# Mutations in a nanobody directed at a Dendrobium phytocyanin domain-containing protein

Target, a phytocyanin domain-containing protein from Dendrobium (possibly a single domain): MAQQRLWVALLVILLLKSKPTESNHYVVGDNEGWTYGVSSWPKGKVFYHNNVLVCMYEAVFNYQAGFHNVVRVNRHEYETCQPNPNSKTYDSGHDELRLKRGMNYFICSVPGHCHDGGMNISINAL

Starting nanobody (VHH): EVQLVESGGGLVRAGGSLRLSCAASLRTVTYEILNMGWFRQDPGKEREFVAAILAADDYTSYPDSVKGRFTISKDNARNAVYLQMNNLKPEDTAVYYCAVELRRANSKRAKDYWGQGTQVTVSS

Structure prediction before any mutation:
């Protein structure tokens, strides 16, 4: 009785002391950025989804504007390297995209970059 | 070792033309050039994209500020990239940098390499 109530009270105190949401960035490709051959970059990493009540998690794409772009795609578009024509294309050279729970797919749609250049990544965000 | 050398800058009156050249000096045949481009920068400002061309085909990209006035071209045999600048305006005054994205033959990742820049000054 007393030990269970203490445990419950400690749990409540921990929940009430939660920190404000922080912005956390996964820099795609690390120091080399969003470039050819980045497709293996996610291997062995753990990713979390964006939750505004807990933590903000974004993928960051750094590249030379004009050399590449970023398109969020679905699984089929990712596997075929064929983005929907109506998809938003990010081309600023520094793009920050929030991670959704589950699979997130990103490609570069510049000709040849996805299919031949390995500029496609898939991220499973927990 | 990769070195990029720009040339062709100078002083020109508004409405005039200049042609910039950039040659990549590659000491070995172990590099593959993937992207080539031109960027420009005023002192104290961020670099601005001007033109890009793929090495593997003729795909080119330009911002609206230079479309129709500037043309990028390449010579893959010489590892060279060129920028033809027509109808120049005072706003085009900047240091112009050539950049290449290239990959070693034994690597999947590419890196960007930059020249030292060439001054273009457009007078009224």
């Amino acid at each position: 009785m007393a030990q269970q109530r203490l445990w419950v009270a400690l749990l409540v105190i921990l929940l009430l002391k939660s920190k404000p949401t922080e912005s956390n960035h996964y820099v795609v490709g690390d120091n080399e950025g969003w470039t050819y051959g980045v497709s293996s970059w996610p291997k062995g990493k753990v990713f979390y989804h964006n939750n505004v009540l807990v933590c903000m998690y974004e993928a960051v794409f750094n590249y030379q504007a004009g050399f590449h772009n970023v398109v969020r795609v679905n699984r089929h578009e990712y596997e075929t390297c064929q983005p929907n024509p109506n998809s938003k294309t990010y081309d600023s050279g520094h793009d920050e995209l929030r991670l959704k729970r589950g699979m997130n797919y990103f490609i570069c749609s510049v000709p040849g970059h996805c299919h031949d250049g390995g500029m496609n990544i898939s991220i499973n965000a927990l | 070792e990769v070195q990029l050398v720009e040339s062709g800058g100078g002083l020109v009156r508004a409405g005039g033309s200049l042609r910039l050249s950039c040659a990549a000096s590659l000491r070995t045949v172990t590099y593959e050039i993937l992207n080539m481009g031109w960027f420009r920068q005023d002192p104290g400002k961020e670099r601005e994209f001007v033109a890009a061309i793929l090495a593997a085909d003729d795909y080119t990209s330009y911002p609206d500020s230079v479309k129709g006035r500037f043309t990028i071209s390449k010579d893959n045999a010489r590892n060279a990239v060129y920028l033809q600048m027509n109808n120049l305006k005072p706003e085009d005054t900047a240091v112009y940098y050539c950049a290449v994205e290239l990959r070693r033959a034994n690597s999947k990742r590419a890196k960007d390499y930059w020249g030292q820049g060439t001054q273009v000054t457009v007078s009224s």

The site consists mostly of loops. The target presents aromatic Y36 and F67, polar T35, Q64 and H68, acidic E32, and a patch formed by V110, P111 and helical H113. All three nanobody CDRs take part, as do framework residues F39, F49 and W114. Numbering is sequential along each chain and follows no antibody scheme.

All structures and binding effects come from prediction, not from laboratory measurement. Each mutant is made from the best design so far, called the parent.

## 1. A52L

Predicted binding of the A52L mutant shows a gain over the parent. Both side chains at this CDR2 position pack against target F67, but leucine probably covers the ring more fully. Binder N35 gains hydrogen bonds to target Y36 and H113, and the binder's A110 backbone gains one to target T35, while binder L54 leaves target H113. A52L is carried forward.

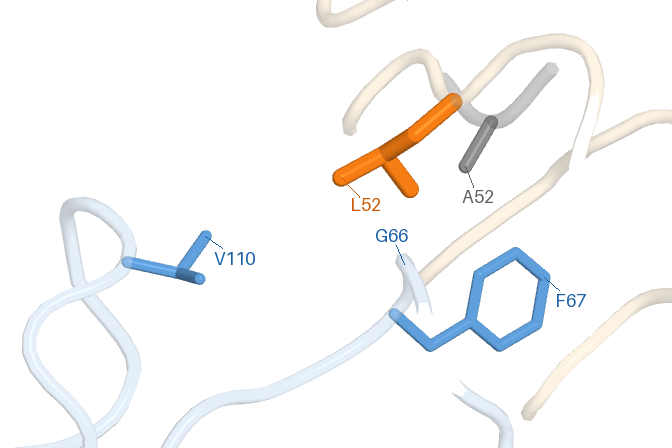
A52L near target G66, F67 and V110, with the old side chain gray, the new one orange and target residues blue. The close-ups each come from a single predicted structure, whose polar contacts are dashed; some don't hold up in repeat predictions, and the text doesn't count them.

## 2. R109K

R109K reduces modelled target engagement. In CDR3, arginine forms a salt bridge with target E32, hydrogen-bonds to the target's G29 backbone and packs on its G29, T35 and G37. Lysine keeps only the E32 interactions, and the binder's A110 backbone loses its bond to target T35. Arginine's broad guanidinium group appears to offer more than charge in this parent, which is retained.

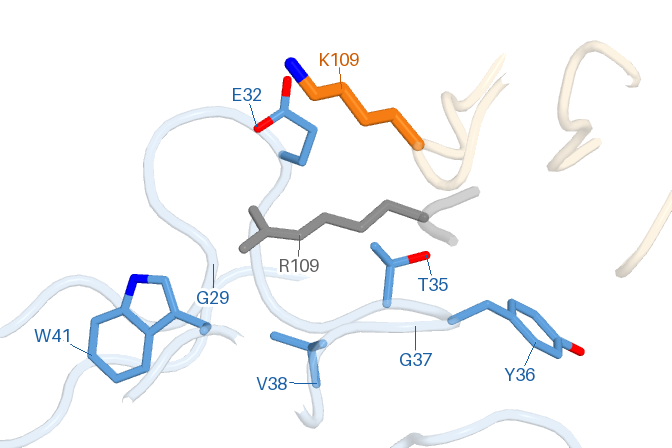
R109K with target G29, E32, T35 and neighboring residues.

## 3. D112I

The D112I mutant is judged better than the parent in predicted binding. The CDR3 aspartate only grazes target Q64 and F67, whereas isoleucine packs on both. A nonpolar side chain plausibly suits the aromatic ring better than a carboxylate, which is costly to strip of water. Binder L54 loses its packing on target V110, as does binder R109 on target G29. D112I joins A52L.

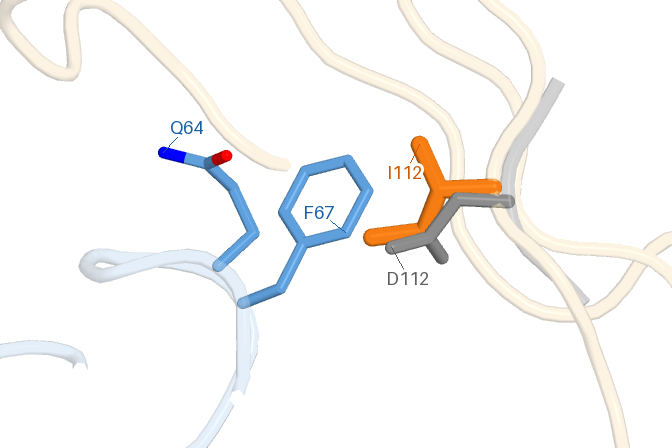
D112I beside target Q64 and F67.

## 4. L34I+N35Y+I112L

For L34I+N35Y+I112L, the computed result is a large loss of binding. The mutant cannot be placed reliably on the target. In the parent, CDR1 residue L34 packs on target Y36, N35 hydrogen-bonds to Y36 and packs on Y36 and F67, and I112 rests on target Q64 and F67. A tyrosine may crowd the space between the target's rings, but the mutations cannot be separated. The parent stands.

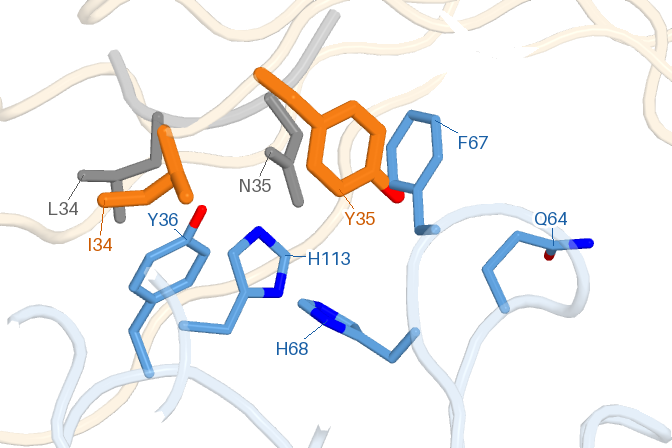
N35Y and L34I, laid onto the parent's pose, near target Y36, F67 and H68.

## 5. L54A+R103L+R109K

With L54A+R103L+R109K, predicted engagement falls below the parent's. Binder L54 lightly brushes target Y36, V110, P111 and H113, while alanine reaches only V110. In CDR3, R103 skims target Y36 and G37, but leucine makes no lasting contact. K109 preserves the salt bridge to target E32 while giving up target G29, T35 and W41. Binder N35 also loses target Y36, and binder E101 its hydrogen bond to target T35. These losses may add up, and the set is dropped.

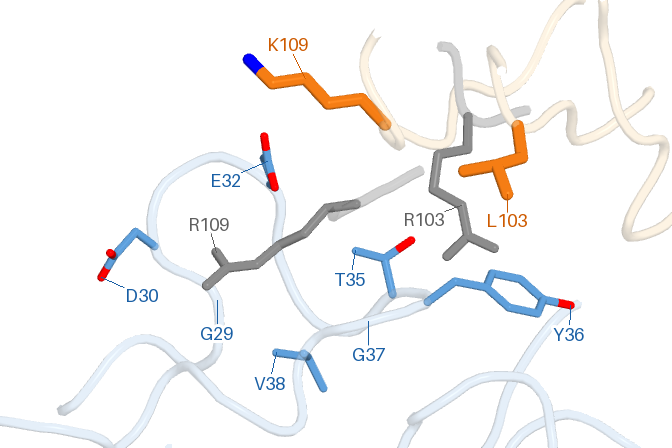
R109K and R103L near target G29, E32, T35 and Y36.

## 6. Y59I+K108M+K111N

The Y59I+K108M+K111N mutant is predicted to bind far worse than the parent. No dependable pose emerges. In the parent, Y59 of CDR2 packs on target P111, while in CDR3, K108 hydrogen-bonds to target S40 and K111 lies at the edge of target E32. Losing a favorable ring-on-proline contact, a hydrogen-bond donor or positive charge could each contribute. None of these mutations is kept.

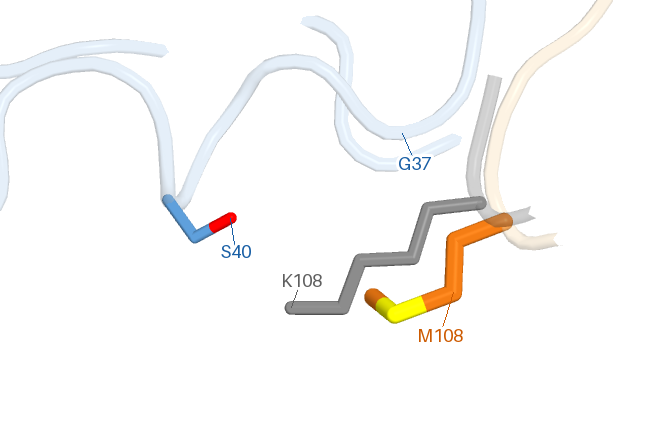
K108M, laid onto the parent's pose, near target G37 and S40.

## 7. A56V

Modelled binding of A56V is roughly at parity with the parent. Neither alanine nor valine at this CDR2 position touches the target consistently, so the added carbons presumably have nothing to bury against. The parent is unchanged.

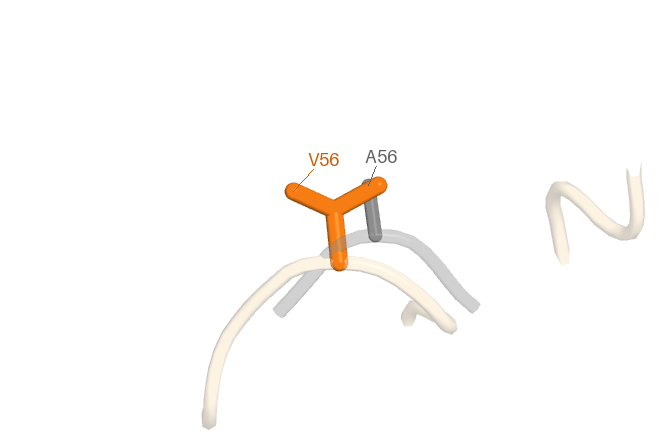
A56V, with no target residue close enough to be drawn.

## 8. L34I+N35V+Y59F

L34I+N35V+Y59F sharply reduces predicted engagement. Its position on the target is uncertain. Valine cannot make the side-chain hydrogen bond that binder N35 forms with target Y36. The other mutations are conservative, reshaping binder residue 34 against target Y36 and removing a hydroxyl from the ring against target P111. Loss of the amide is a plausible but unproven cause, and the parent is retained.

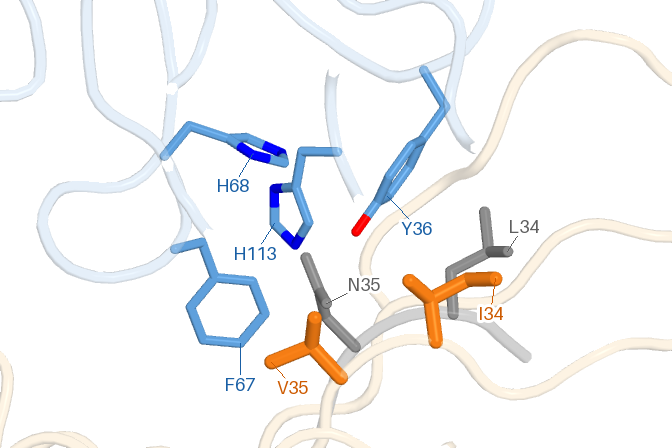
N35V and L34I near target Y36, F67, H68 and H113.

## 9. N35H+G37I+L52M

The N35H+G37I+L52M mutant is judged far worse in computed binding. It lacks a credible pose. All three binder positions border target F67 in the parent: N35 and L52 pack on it, and G37 of CDR1 just reaches it. Histidine and isoleucine add bulk and methionine alters the shape, so together they may leave the ring too little room. The set is discarded.

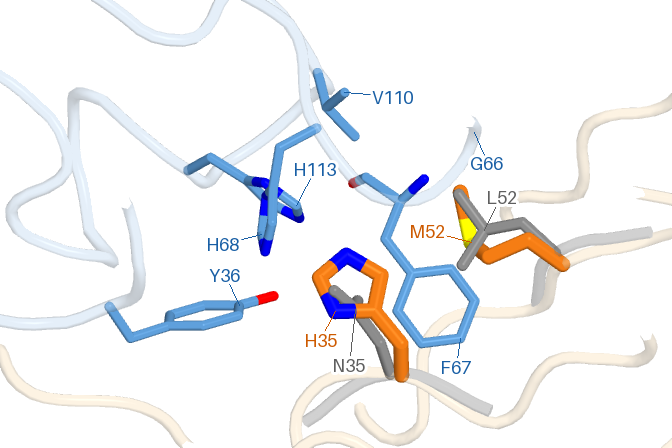
N35H and L52M, laid onto the parent's pose, near target Y36, F67 and H113.

## 10. L34I+R103L+R109K

Predicted binding of L34I+R103L+R109K shows a gain over the parent. Binder I34 keeps the packing on target Y36, and L103 now packs on that ring, which arginine only skimmed. K109 retains the salt bridge to target E32 but loses arginine's other contacts. Binder N35 trades target Y36 for a hydrogen bond to the target's F67 backbone, binder L54 regains target V110, and binder E101 loses its bond to target T35.

Better nonpolar cover of target Y36 may outweigh the losses. Mutant 5 shares R103L+R109K, so the difference lies in having I34, keeping L54, or both. All three mutations are carried forward.

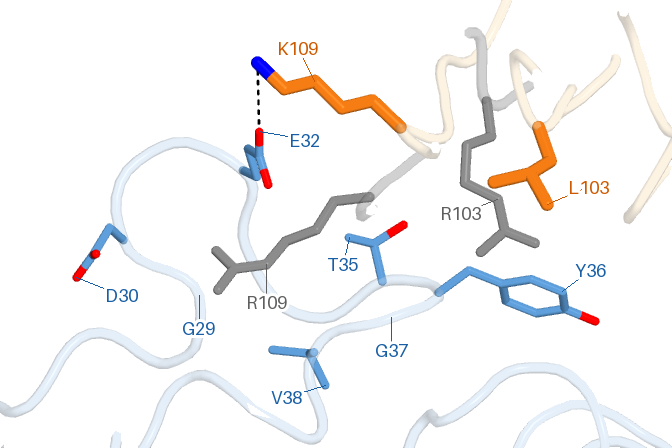
R109K and R103L with target E32, T35, Y36 and neighboring residues.

## 11. G37E+Y59N+E101Q

For G37E+Y59N+E101Q, modelled engagement drops far below the parent's. No reliable arrangement is found. Binder G37E introduces charge and bulk beside target F67, and Y59N removes the ring that lies on target P111. E101Q neutralizes a CDR3 residue that packs on target F67 and H68 and hydrogen-bonds to H68. Any of these could be responsible, and the parent stands.

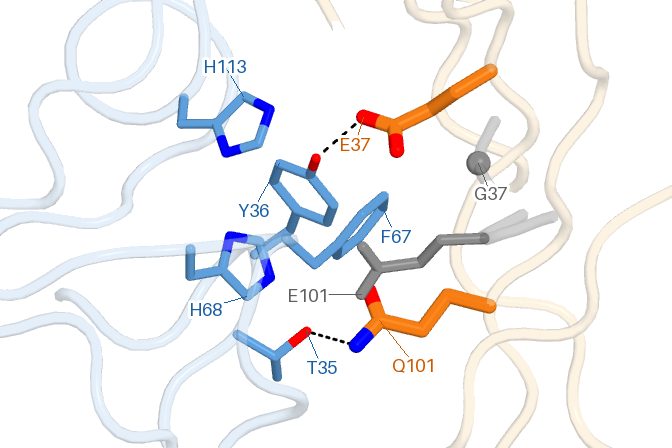
E101Q and G37E near target Y36, F67 and H68.

## 12. A56V

In the updated parent, A56V is judged about equivalent in predicted binding. Binder residue 56 again stays clear of the target with either side chain, which likely explains the indifference. Alanine is kept.

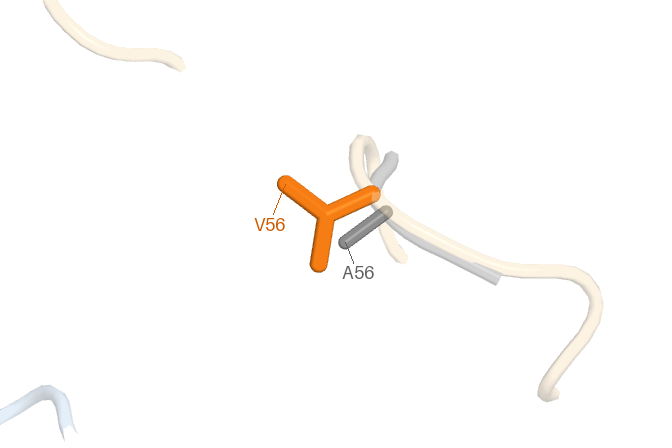
A56V, shown without target residues because none lies near enough.

## 13. A110Y

The computed result for A110Y is a large loss of binding. This CDR3 alanine only brushes target T35, whereas tyrosine packs on target Y36. Binder N35 and E101 also gain hydrogen bonds to Y36, and E101 packs on it. However, N35 loses its bonds to the target's F67 backbone and H113, and binder L54 leaves target P111. The large ring may shift the interface, though the contacts do not fully explain the size of the loss. The parent is retained.

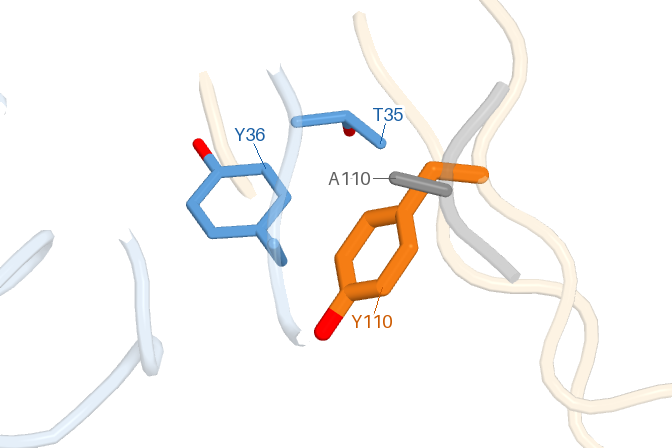
A110Y beside target T35 and Y36.

## 14. I112W

I112W greatly reduces predicted engagement. The mutant has no trustworthy pose. Binder I112 fits against target Q64 and F67, and the rigid indole of tryptophan is probably too large for that space. Isoleucine stays.

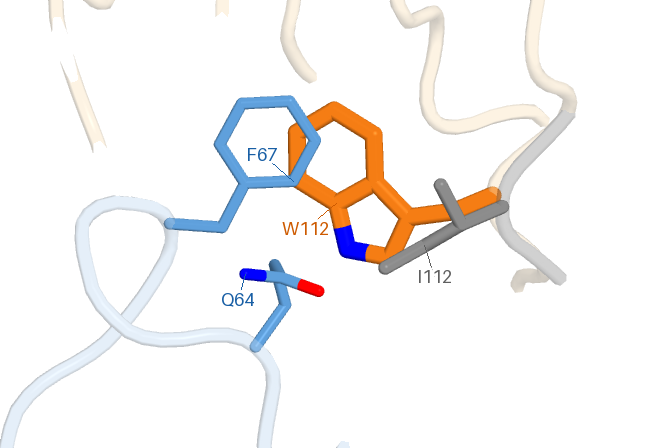
I112W, laid onto the parent's pose, beside target Q64 and F67.

## 15. I112P

The I112P mutant is judged worse in modelled binding. Proline loses the packing on target Q64 and F67. Binder K109 gives up its salt bridge to target E32, instead packing on target T35 and hydrogen-bonding to the target's G37 backbone. The binder's A110 backbone regains target T35, while binder N35 loses its bond to target F67. Proline's short reach and constrained backbone may rearrange CDR3, and the mutation is not kept.

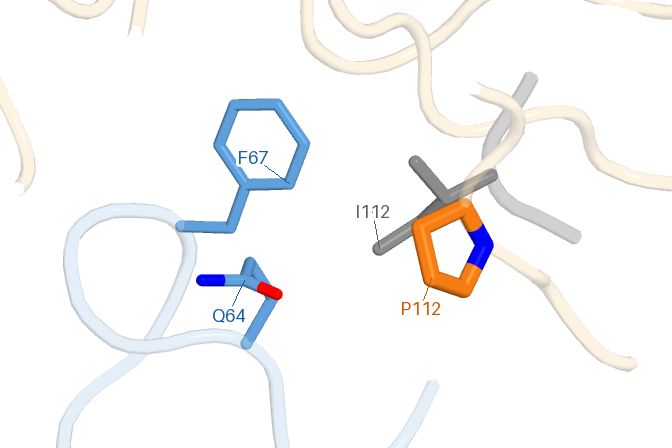
I112P beside target Q64 and F67.

## Final design and target preferences

The best design is mutant 10, carrying L34I+A52L+R103L+R109K+D112I. It is predicted to bind far better than the starting nanobody, with moderate confidence in the interface.

Final sequence: EVQLVESGGGLVRAGGSLRLSCAASLRTVTYEIINMGWFRQDPGKEREFVALILAADDYTSYPDSVKGRFTISKDNARNAVYLQMNNLKPEDTAVYYCAVELLRANSKKAKIYWGQGTQVTVSS

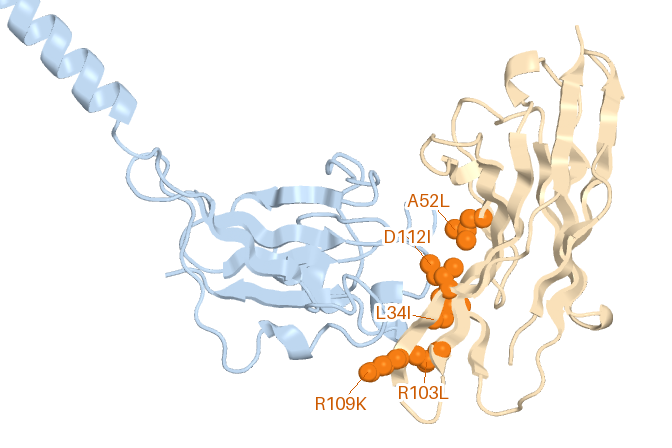
The final complex, with the target pale blue, the binder pale orange and side chains that differ from the start as orange spheres.

The predictions favor close nonpolar packing around target F67, supplied by binder F39, L52, A99 and I112. Single mutations support leucine at 52 and isoleucine at 112. Binder F39, I112 and W114 also cover target Q64, and F49 rests on target G66. Target Y36 accepts aliphatic partners at binder positions 34 and 103, while target V110 and P111 are covered by binder L54, with Y59 also on P111.

Among polar contacts, the favored design pairs binder N35 with the target's F67 backbone and H113, binder E101 with target H68, and a positive residue at binder 109 with target E32. Lysine serves there in the final combination, although arginine is preferred when that position alone is changed.

The predictions disfavor tyrosine at binder 110 and tryptophan or proline at 112, and valine at 56 brings no clear benefit. Every mutant that replaces binder N35, G37, Y59 or E101 is predicted to bind far worse. Those changes occur only in combinations, so their individual roles remain uncertain, but leaving them alone is the cautious choice.